Client: The target is a phosphoribosyltransferase domain-containing protein from the PVC group.

Target sequence: MKIRLKDIWETAVNLLYPPHCLGCESSLHRQVDQYLCGGCRKGITYVQSPRCPRCGAGLGPYSHSPEKGCVYCKTVRLRFDGAFSAVYFQGAVKELIHHFKYRKKEYLAGPLTTLVYKALDIGVPFPENPHWIIPVPLHWRRKVQRGFNQAELLARYIGKYLGVEVLPSNLSRVRDTHSQTSLGTSQREENVRGAFEVRTPARINGKNVLLVDDVLTTGLTASECARVLKGAGARMVYVLTVARSVGPDQEP

Starting nanobody, numbered sequentially along the chain: QVQLQESGGGLVQAGGSLRLSCAASGTISSNDPMGWYRQAPGKEREFVATIYGFGFTDYADSVKGRFTISRDNAKNTVYLQMNSLKPEDTAVYYCAVLVNPNGRIGERKRYWGQGTQVTVSS

The two are predicted to dock like this:
């Protein structure tokens, strides 16, 4: 009998699987559940159409599409050309992302991107196909603290799904900005200004970019990334995230 | 063009097992998700299972723990191992693939097979 690398990896992942639901800590049956109990899985809320064409926020069924922004984004200048988020950042999704980011559970990248794939099956609002996937970069000091860049892992999975090549190192975070949930909007805008740099503009000049991150909240980080990418010649910059905030002022 | 041919359906007693196969022909990538759906008489077609290009799987709650999806990329074939079958699993089972031509997201198309009948007697 030959032992495949996939079988070794799956065995190692199963040994690392939690005995409890990552959403509510109830006990799991490994034959039936992998990461979440049935109740927590049913509580995952997908963002529904119609969506805001700027920030991707779910709108009510009677809302028309606002050209200048929706209640979630009308007070900020978003420099990307559109956004798509699969689910709301709440409940089990919030707990999964917390485990992924802060408990070093890298194996959650696949399950989290599966939420994206299921949302994309309904319809994709991107008017042009991307040439590159670029993860929102993490400062090297933060990458050392966490052990990996969450957006980069997500981008690799999404790139395989979409058949789009990932440029993981071309956009870099050159200033270690604090993620301060107590900061006001203008302070948050100033906090991210100048924090990003394109290393090789020729790779993205004239190209459509799909910018990937785990959560879209105010959009200011993605907006600054998009500003820098467009300054380097990117044609279109669209944002793709696993989750988004449920309200205008929710912080991750 | 993509064509899908299901096989392996039939009649089985409750508690029994069946293995469905779906062979794909045409241009598909190992990254194109393949899966199974089912439709019972008088009901809408419902999701059963999907396997993604990197081997991750997803299942409907009603079949989780009983059904296992797998894929042989060399043969462009997806399988559904159905164990502990119940009468409510009775349906026509359809194979599907979502073709994603090199990042042309707006041109993604889902292709369906003709279906194979699964009948579970009590």
């Amino acid at each position: 009998m030959k032992i495949r690398l996939k079988d070794i990896w799956e065995t190692a992942v199963n040994l690392l699987y939690p005995p409890h639901c990552l959403g509510c800590e109830s006990s799991l049956h490994r034959q039936v559940d992998q990461y979440l109990c049935g109740g927590c899985r049913k509580g995952i809320t997908y963002v529904q159409s119609p969506r805001c064409p700027r920030c991707g926020a779910g709108l009510g069924p009677y809302s028309h599409s606002p050209e200048k922004g929706c209640v979630y984004c009308k007070t900020v200048r978003l420099r990307f050309d559109g956004a798509f988020s699969a689910v709301y950042f709440q409940g089990a999704v919030k707990e999964l992302i917390h485990h992924f980011k802060y408990r070093k559970k890298e194996y959650l990248a696949g399950p989290l991107t599966t939420l994206v794939y299921k949302a994309l099956d309904i319809g994709v609002p991107f008017p042009e196909n991307p040439h590159w996937i670029i993860p929102v970069p993490l400062h090297w000091r933060r990458k050392v603290q966490r052990g990996f860049n969450q957006a980069e892992l997500l981008a690799r999975y999404i790139g395989k799904y979409l058949g789009v090549e990932v440029l993981p190192s071309n956009l870099s975070r050159v200033r270690d900005t604090h993620s301060q949930t107590s900061l006001g909007t203008s302070q948050r805008e100033e906090n991210v200004r100048g924090a990003f740099e394109v290393r090789t503009p020729a790779r993205i000049n004239g190209k459509n970019v799909l910018l990937v991150d785990d959560v879209l909240t105010t959009g200011l980080t993605a907006s600054e990334c998009a500003r820098v990418l467009k300054g380097a010649g990117a044609r279109m910059v669209y944002v793709l995230t696993v989750a988004r905030s449920v309200g205008p002022d929710q912080e991750p | 063009q993509v064509q899908l041919q299901e096989s392996g359906g039939g009649l089985v007693q409750a508690g029994g097992s069946l293995r469905l196969s779906c062979a794909a022909s045409g241009t598909i990538s190992s990254n194109d998700p393949m899966g199974w759906y089912r439709q019972a008489p008088g009901k809408e077609r419902e999701f059963v299972a999907t396997i993604y290009g990197f081997g991750f799987t997803d299942y409907a709650d009603s079949v989780k723990g009983r059904f296992t999806i797998s894929r042989d990329n060399a043969k462009n074939t997806v399988y559904l191992q159905m164990n502990s079958l119940k009468p409510e699993d009775t349906a026509v089972y359809y194979c599907a693939v979502l073709v994603n031509p090199n990042g042309r997201i707006g041109e993604r198309k889902r292709y369906w097979g003709q279906g194979t009948q699964v009948t579970v007697s009590s």

Consultant: All structures and outcomes here are computed predictions about the binding interface, not measurements.

Client: Would Y52L, in the binder's CDR2, be a step backward?

Consultant: Yes, predicted binding worsens sharply. Y52 rests against the target's helical residues T114, Y117 and Y161, and with leucine the model finds no reliable binding arrangement. Leucine probably cannot replace a broad aromatic ring beside those tyrosines.

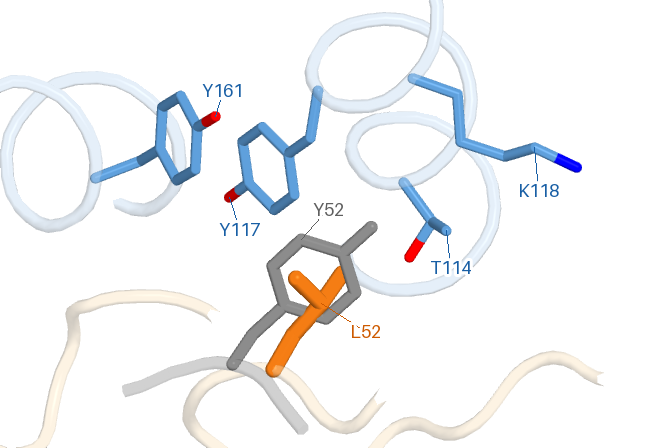
Y52L near target T114, Y117, K118 and Y161, with the old side chain gray, the new one orange and target residues blue. The close-ups each come from a single predicted structure, whose polar contacts are dashed; the description keeps to bonds found in a majority of the models.

Client: If we swap in F54V in CDR2 and G106D in CDR3, does the binder hold on any differently?

Consultant: Not really; the prediction is much the same. Valine keeps phenylalanine's contact with target Y157, while aspartate only grazes target N129, losing glycine's backbone hydrogen bond. Elsewhere, binder I105 and R108 gain contacts with target V164 and V124, and R104 leaves N129, so gains and losses may cancel.

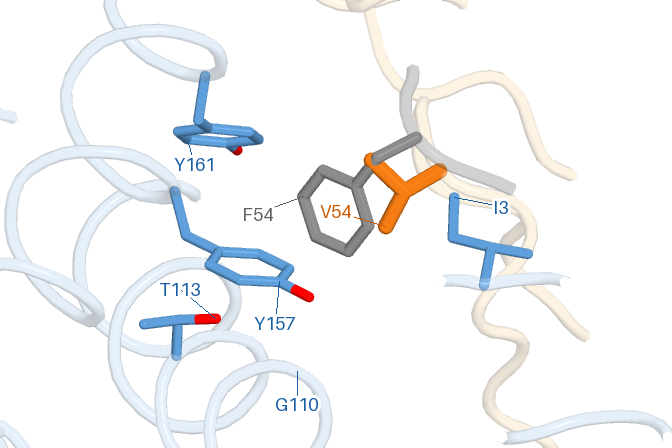
F54V with target residues including G110, Y157 and Y161.

Client: Tag the G106R variant as better, worse or a tie.

Consultant: Better, by prediction. The backbone hydrogen bond to target N129 survives, and arginine also lies along the target's P127, E128 and N129, hydrogen-bonding to the backbone of F126 and P127. Its long side chain seems to reach loop carbonyls that glycine cannot. This becomes the best design so far.

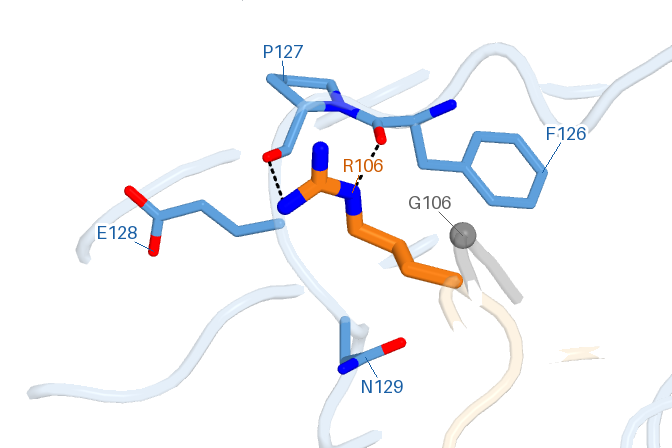
G106R beside target F126, P127, E128 and N129.

Client: Does I105M, next door in CDR3, leave binding unchanged?

Consultant: Yes, essentially unchanged in the model. Isoleucine sits among the target's hydrophobic V124, F126, P130 and L162, with a backbone hydrogen bond to N129. Methionine, also nonpolar, keeps all but the F126 contact, and binder N100 gains a hydrogen bond to the target's Y161 backbone. I105 stays.

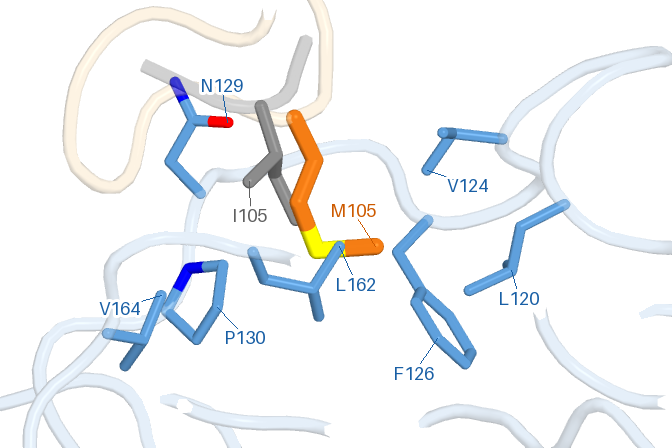
I105M among target residues including V124, F126, P130 and L162.

Client: Would ordering F56Y in CDR2 with I105E give me a better binder than I have now?

Consultant: No, a much worse one is predicted, with no dependable docking. F56 lies against target G110 and Y157, where tyrosine would add a hydroxyl. Glutamate would put a charge into the hydrophobic patch around I105, which is a plausible cause, though the pair leaves the blame unsettled.

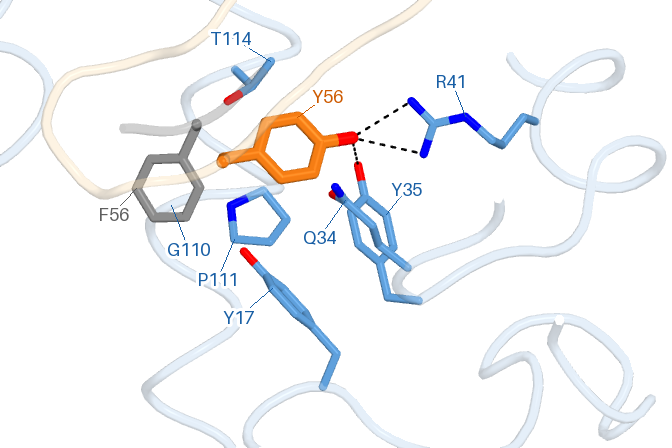
F56Y with target residues including R41, G110, P111 and T114.

Client: If the best design so far acquires I105W, which way does binding move?

Consultant: Probably nowhere; the prediction stays flat. Tryptophan keeps isoleucine's contacts, spreads to target P125 and L210, and hydrogen-bonds to the E128 backbone. However, binder Y52 loses its contact with target Y161, D58 its packing against K118, and N100 its hydrogen bond to L162. The bulk may shift the binder enough to offset the gains, so we keep isoleucine.

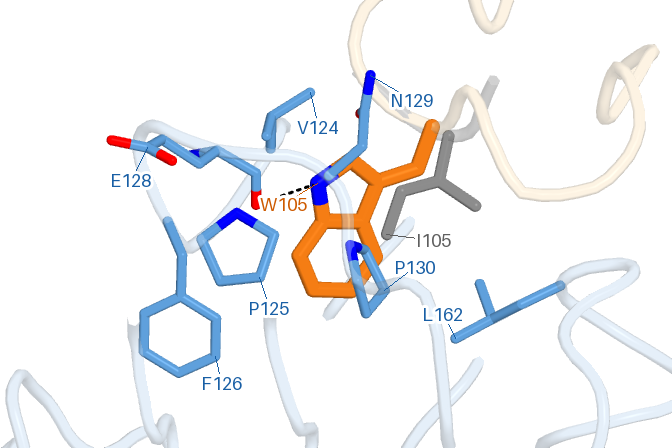
I105W with target residues including V124, P125, F126, P130 and L162.

Client: Would R104D with I105V, both in CDR3, be a step backward?

Consultant: No, a predicted step forward. Aspartate settles against target N129, which arginine only brushed. Valine retains F126, P130, L162 and the backbone bond to N129, giving up V124. Binder L98 and R108 gain contacts with target Y161, although R106 loses some hold on F126 and P127. The loop may seat better overall, but neither substitution can take the credit alone. Both carry forward.

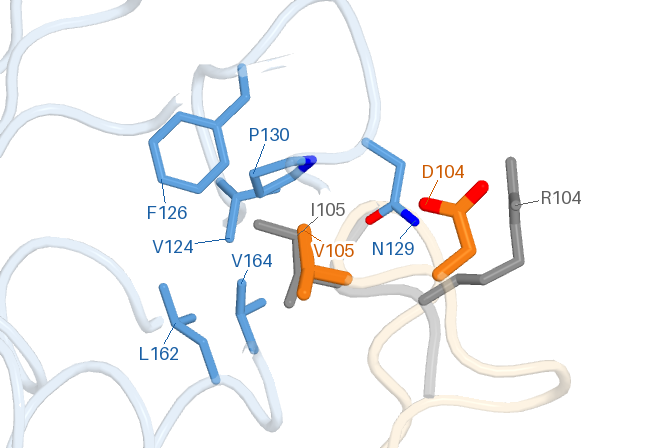
R104D and I105V with target residues including F126, N129, P130 and L162.

Client: If we swap in F54G and F56L in CDR2, is the hold any different?

Consultant: Yes, it is predicted to hold on better. Glycine gives up the ring's contact with target Y157 and scarcely reaches K160. Leucine keeps G110 and T114, trading P111 for Y157. Perhaps smaller residues fit these helices more comfortably, with leucine taking over Y157, but their separate effects are unknown. Both join the best design so far.

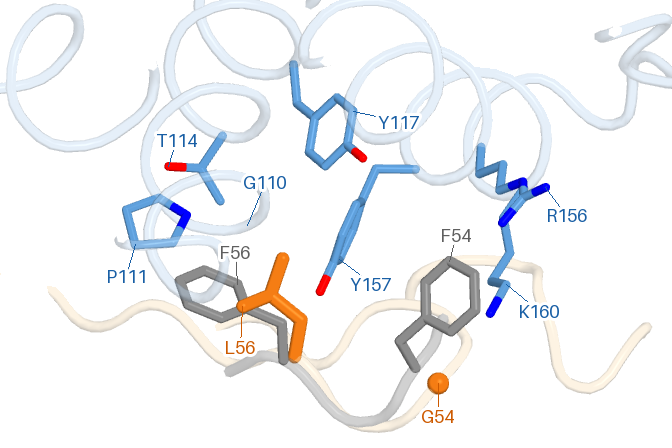
F54G and F56L with target residues including G110, T114, Y157 and K160.

Client: How would you tag N31D in CDR1 with E107N in CDR3: better, worse or a tie?

Consultant: A predicted tie. Aspartate keeps asparagine's contact with target K160 and adds a salt bridge, while position 107 has no lasting target contact either way. Binder N100 loses its hydrogen bond to the target's L162 backbone. Neither substitution is kept.

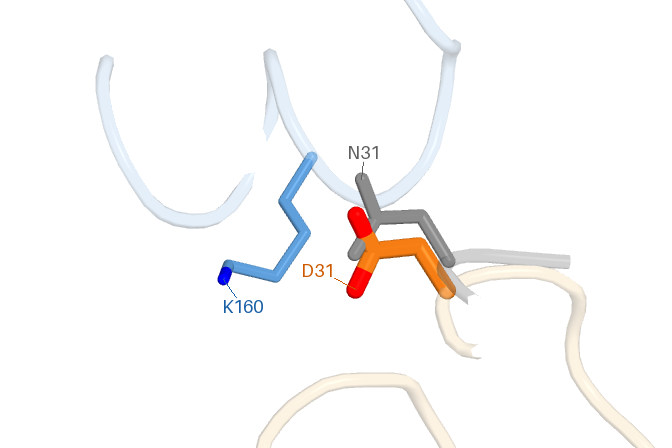
N31D beside target K160.

Client: Does R108G with R110Q, in CDR3, leave binding unchanged?

Consultant: No, predicted binding drops steeply, and no trustworthy complex emerges. R108 leans on target Y161 and L162 and hydrogen-bonds to the Y161 backbone, while R110 forms a salt bridge with target D121. Glycine removes one side chain and glutamine the other's charge, so either loss, or both, could be responsible.

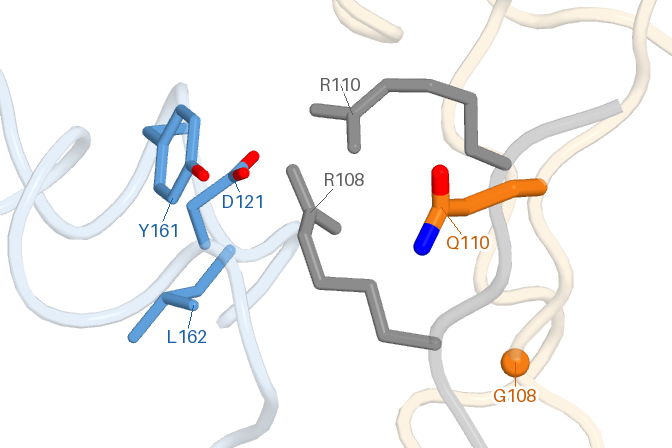
R108G and R110Q, laid onto the earlier design's pose, with target D121, Y161 and L162.

Client: Would ordering P33W in CDR1 with R106V in CDR3 get me a better binder?

Consultant: No, the model expects a far worse one and cannot place it with confidence. P33 sits against target Y161, where tryptophan may be too large. Valine cannot make R106's side-chain hydrogen bond to the target's P127 backbone and may not reach E128. Their effects cannot be separated.

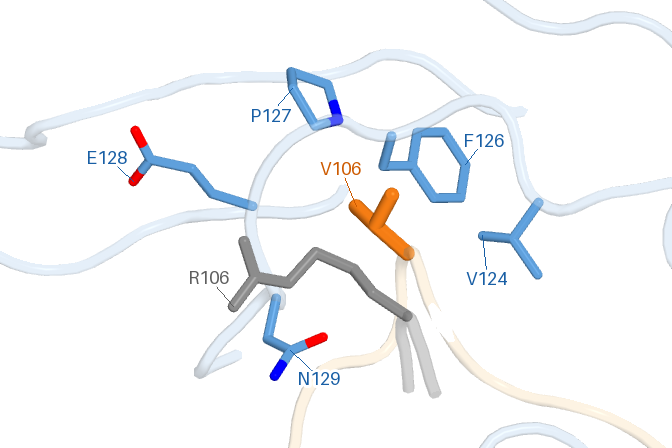
R106V with target V124, F126, P127, E128 and N129.

Client: Suppose the best design so far acquires V105R and R108K in CDR3. Which way does binding go?

Consultant: Most likely far downward, with no convincing bound structure predicted. Arginine would bring a charge into valine's nonpolar site among target V124, F126, P130 and L162. Lysine keeps the charge at 108 but lacks the flat guanidinium group that may suit target Y161 and L162. This variant alone cannot apportion the loss.

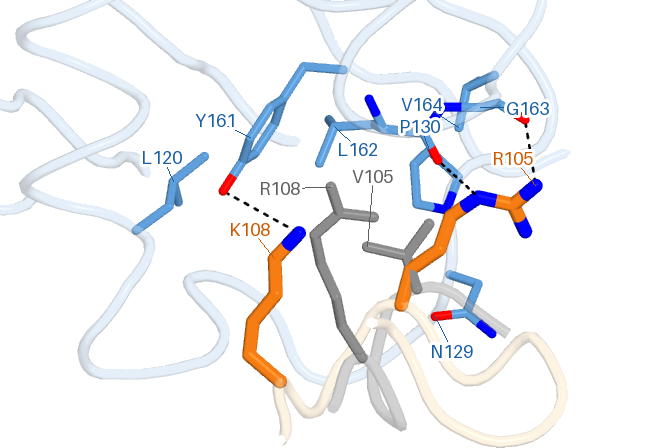
V105R and R108K with target residues including N129, P130, Y161 and L162.

Client: Would N31D by itself be a step backward?

Consultant: No, the prediction is more like standing still. The salt bridge to target K160 again forms on top of the existing contact. Such pairs often gain little when water competes for both charges, which may apply here. N31 stays.

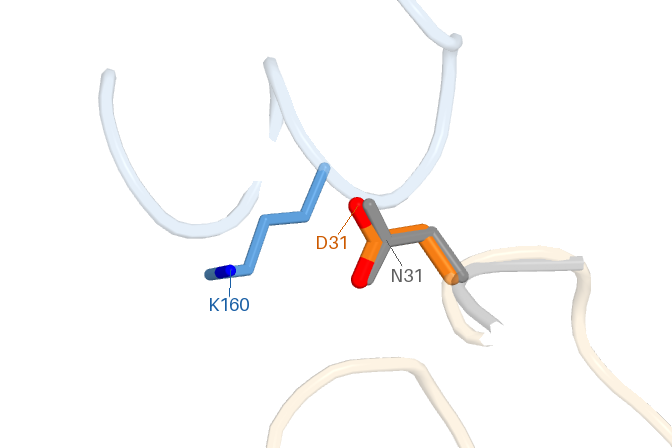
N31D next to target K160.

Client: If we swap in N102G in CDR3, does the hold change?

Consultant: Not really; predicted binding is as before. Neither residue makes a persistent contact with the target, and glycine's extra flexibility seems to matter little. We keep asparagine.

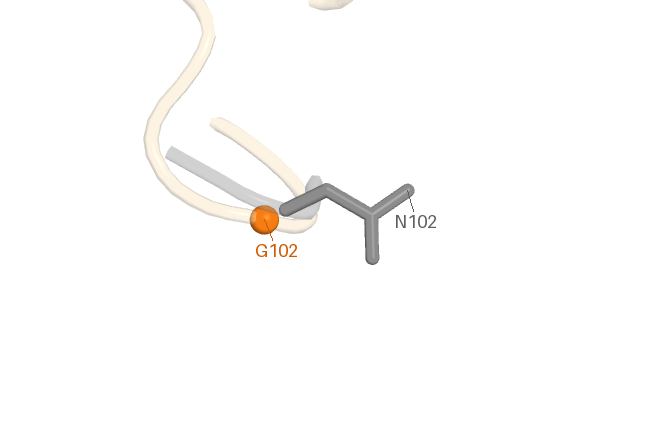
N102G, with no target residue close enough to be drawn.

Client: Tag R108K on its own: better, worse or a tie?

Consultant: Worse, in the prediction. Lysine keeps the contact and backbone hydrogen bond with target Y161 but loses L162, suggesting that arginine's shape matters as well as its charge. R108 stays. The drop is smaller than with V105R alongside, so arginine at 105 probably does harm of its own.

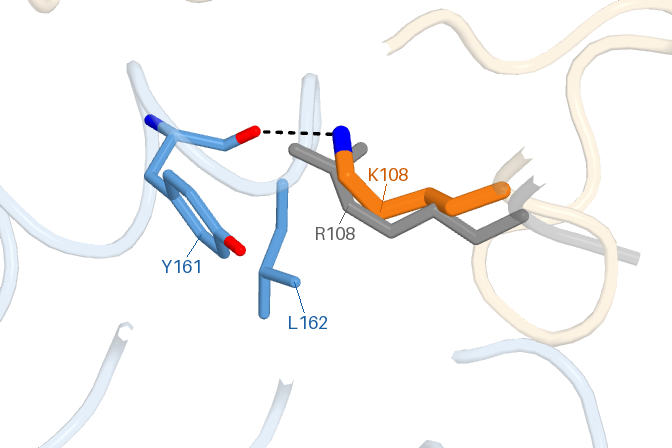
R108K beside target Y161 and L162.

Client: Which design comes out best overall?

Consultant: The one carrying F54G, F56L, R104D, I105V and G106R. It is predicted to bind far better than the start, with a confidently modelled interface.

Final sequence: QVQLQESGGGLVQAGGSLRLSCAASGTISSNDPMGWYRQAPGKEREFVATIYGGGLTDYADSVKGRFTISRDNAKNTVYLQMNSLKPEDTAVYYCAVLVNPNGDVRERKRYWGQGTQVTVSS

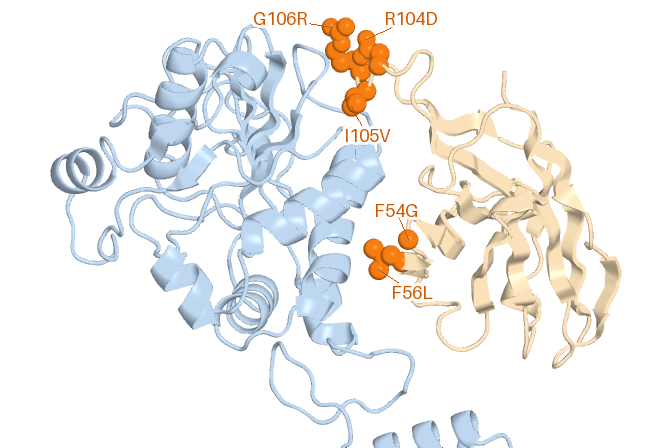
The whole final complex, with the target pale blue, the binder pale orange and side chains that differ from the start as orange spheres.

Client: What does this target want from a binder?

Consultant: On the target's helices, the predictions favor an aromatic ring at binder position 52, against Y117 and Y161, and glycine at 54 paired with leucine at 56. They favor arginine at 108, covering target Y161 and L162. The best design also retains P33 against Y161 and salt bridges from binder D58, D61 and R110 to target K118, R41 and D121, although none of these is tested alone.

Along the target's loop from V124 to P130, they favor arginine at binder position 106 for backbone hydrogen bonding, and a nonpolar residue at 105. Valine there does best, together with D104, while methionine and tryptophan merely match isoleucine.

The predictions argue against leucine at 52, lysine at 108 and probably any charge at 105. The pairs R108G with R110Q and P33W with R106V are also best avoided. Substitutions at 31, 102 and 107 bring no predicted gain, so an added contact or salt bridge does not by itself promise a better design.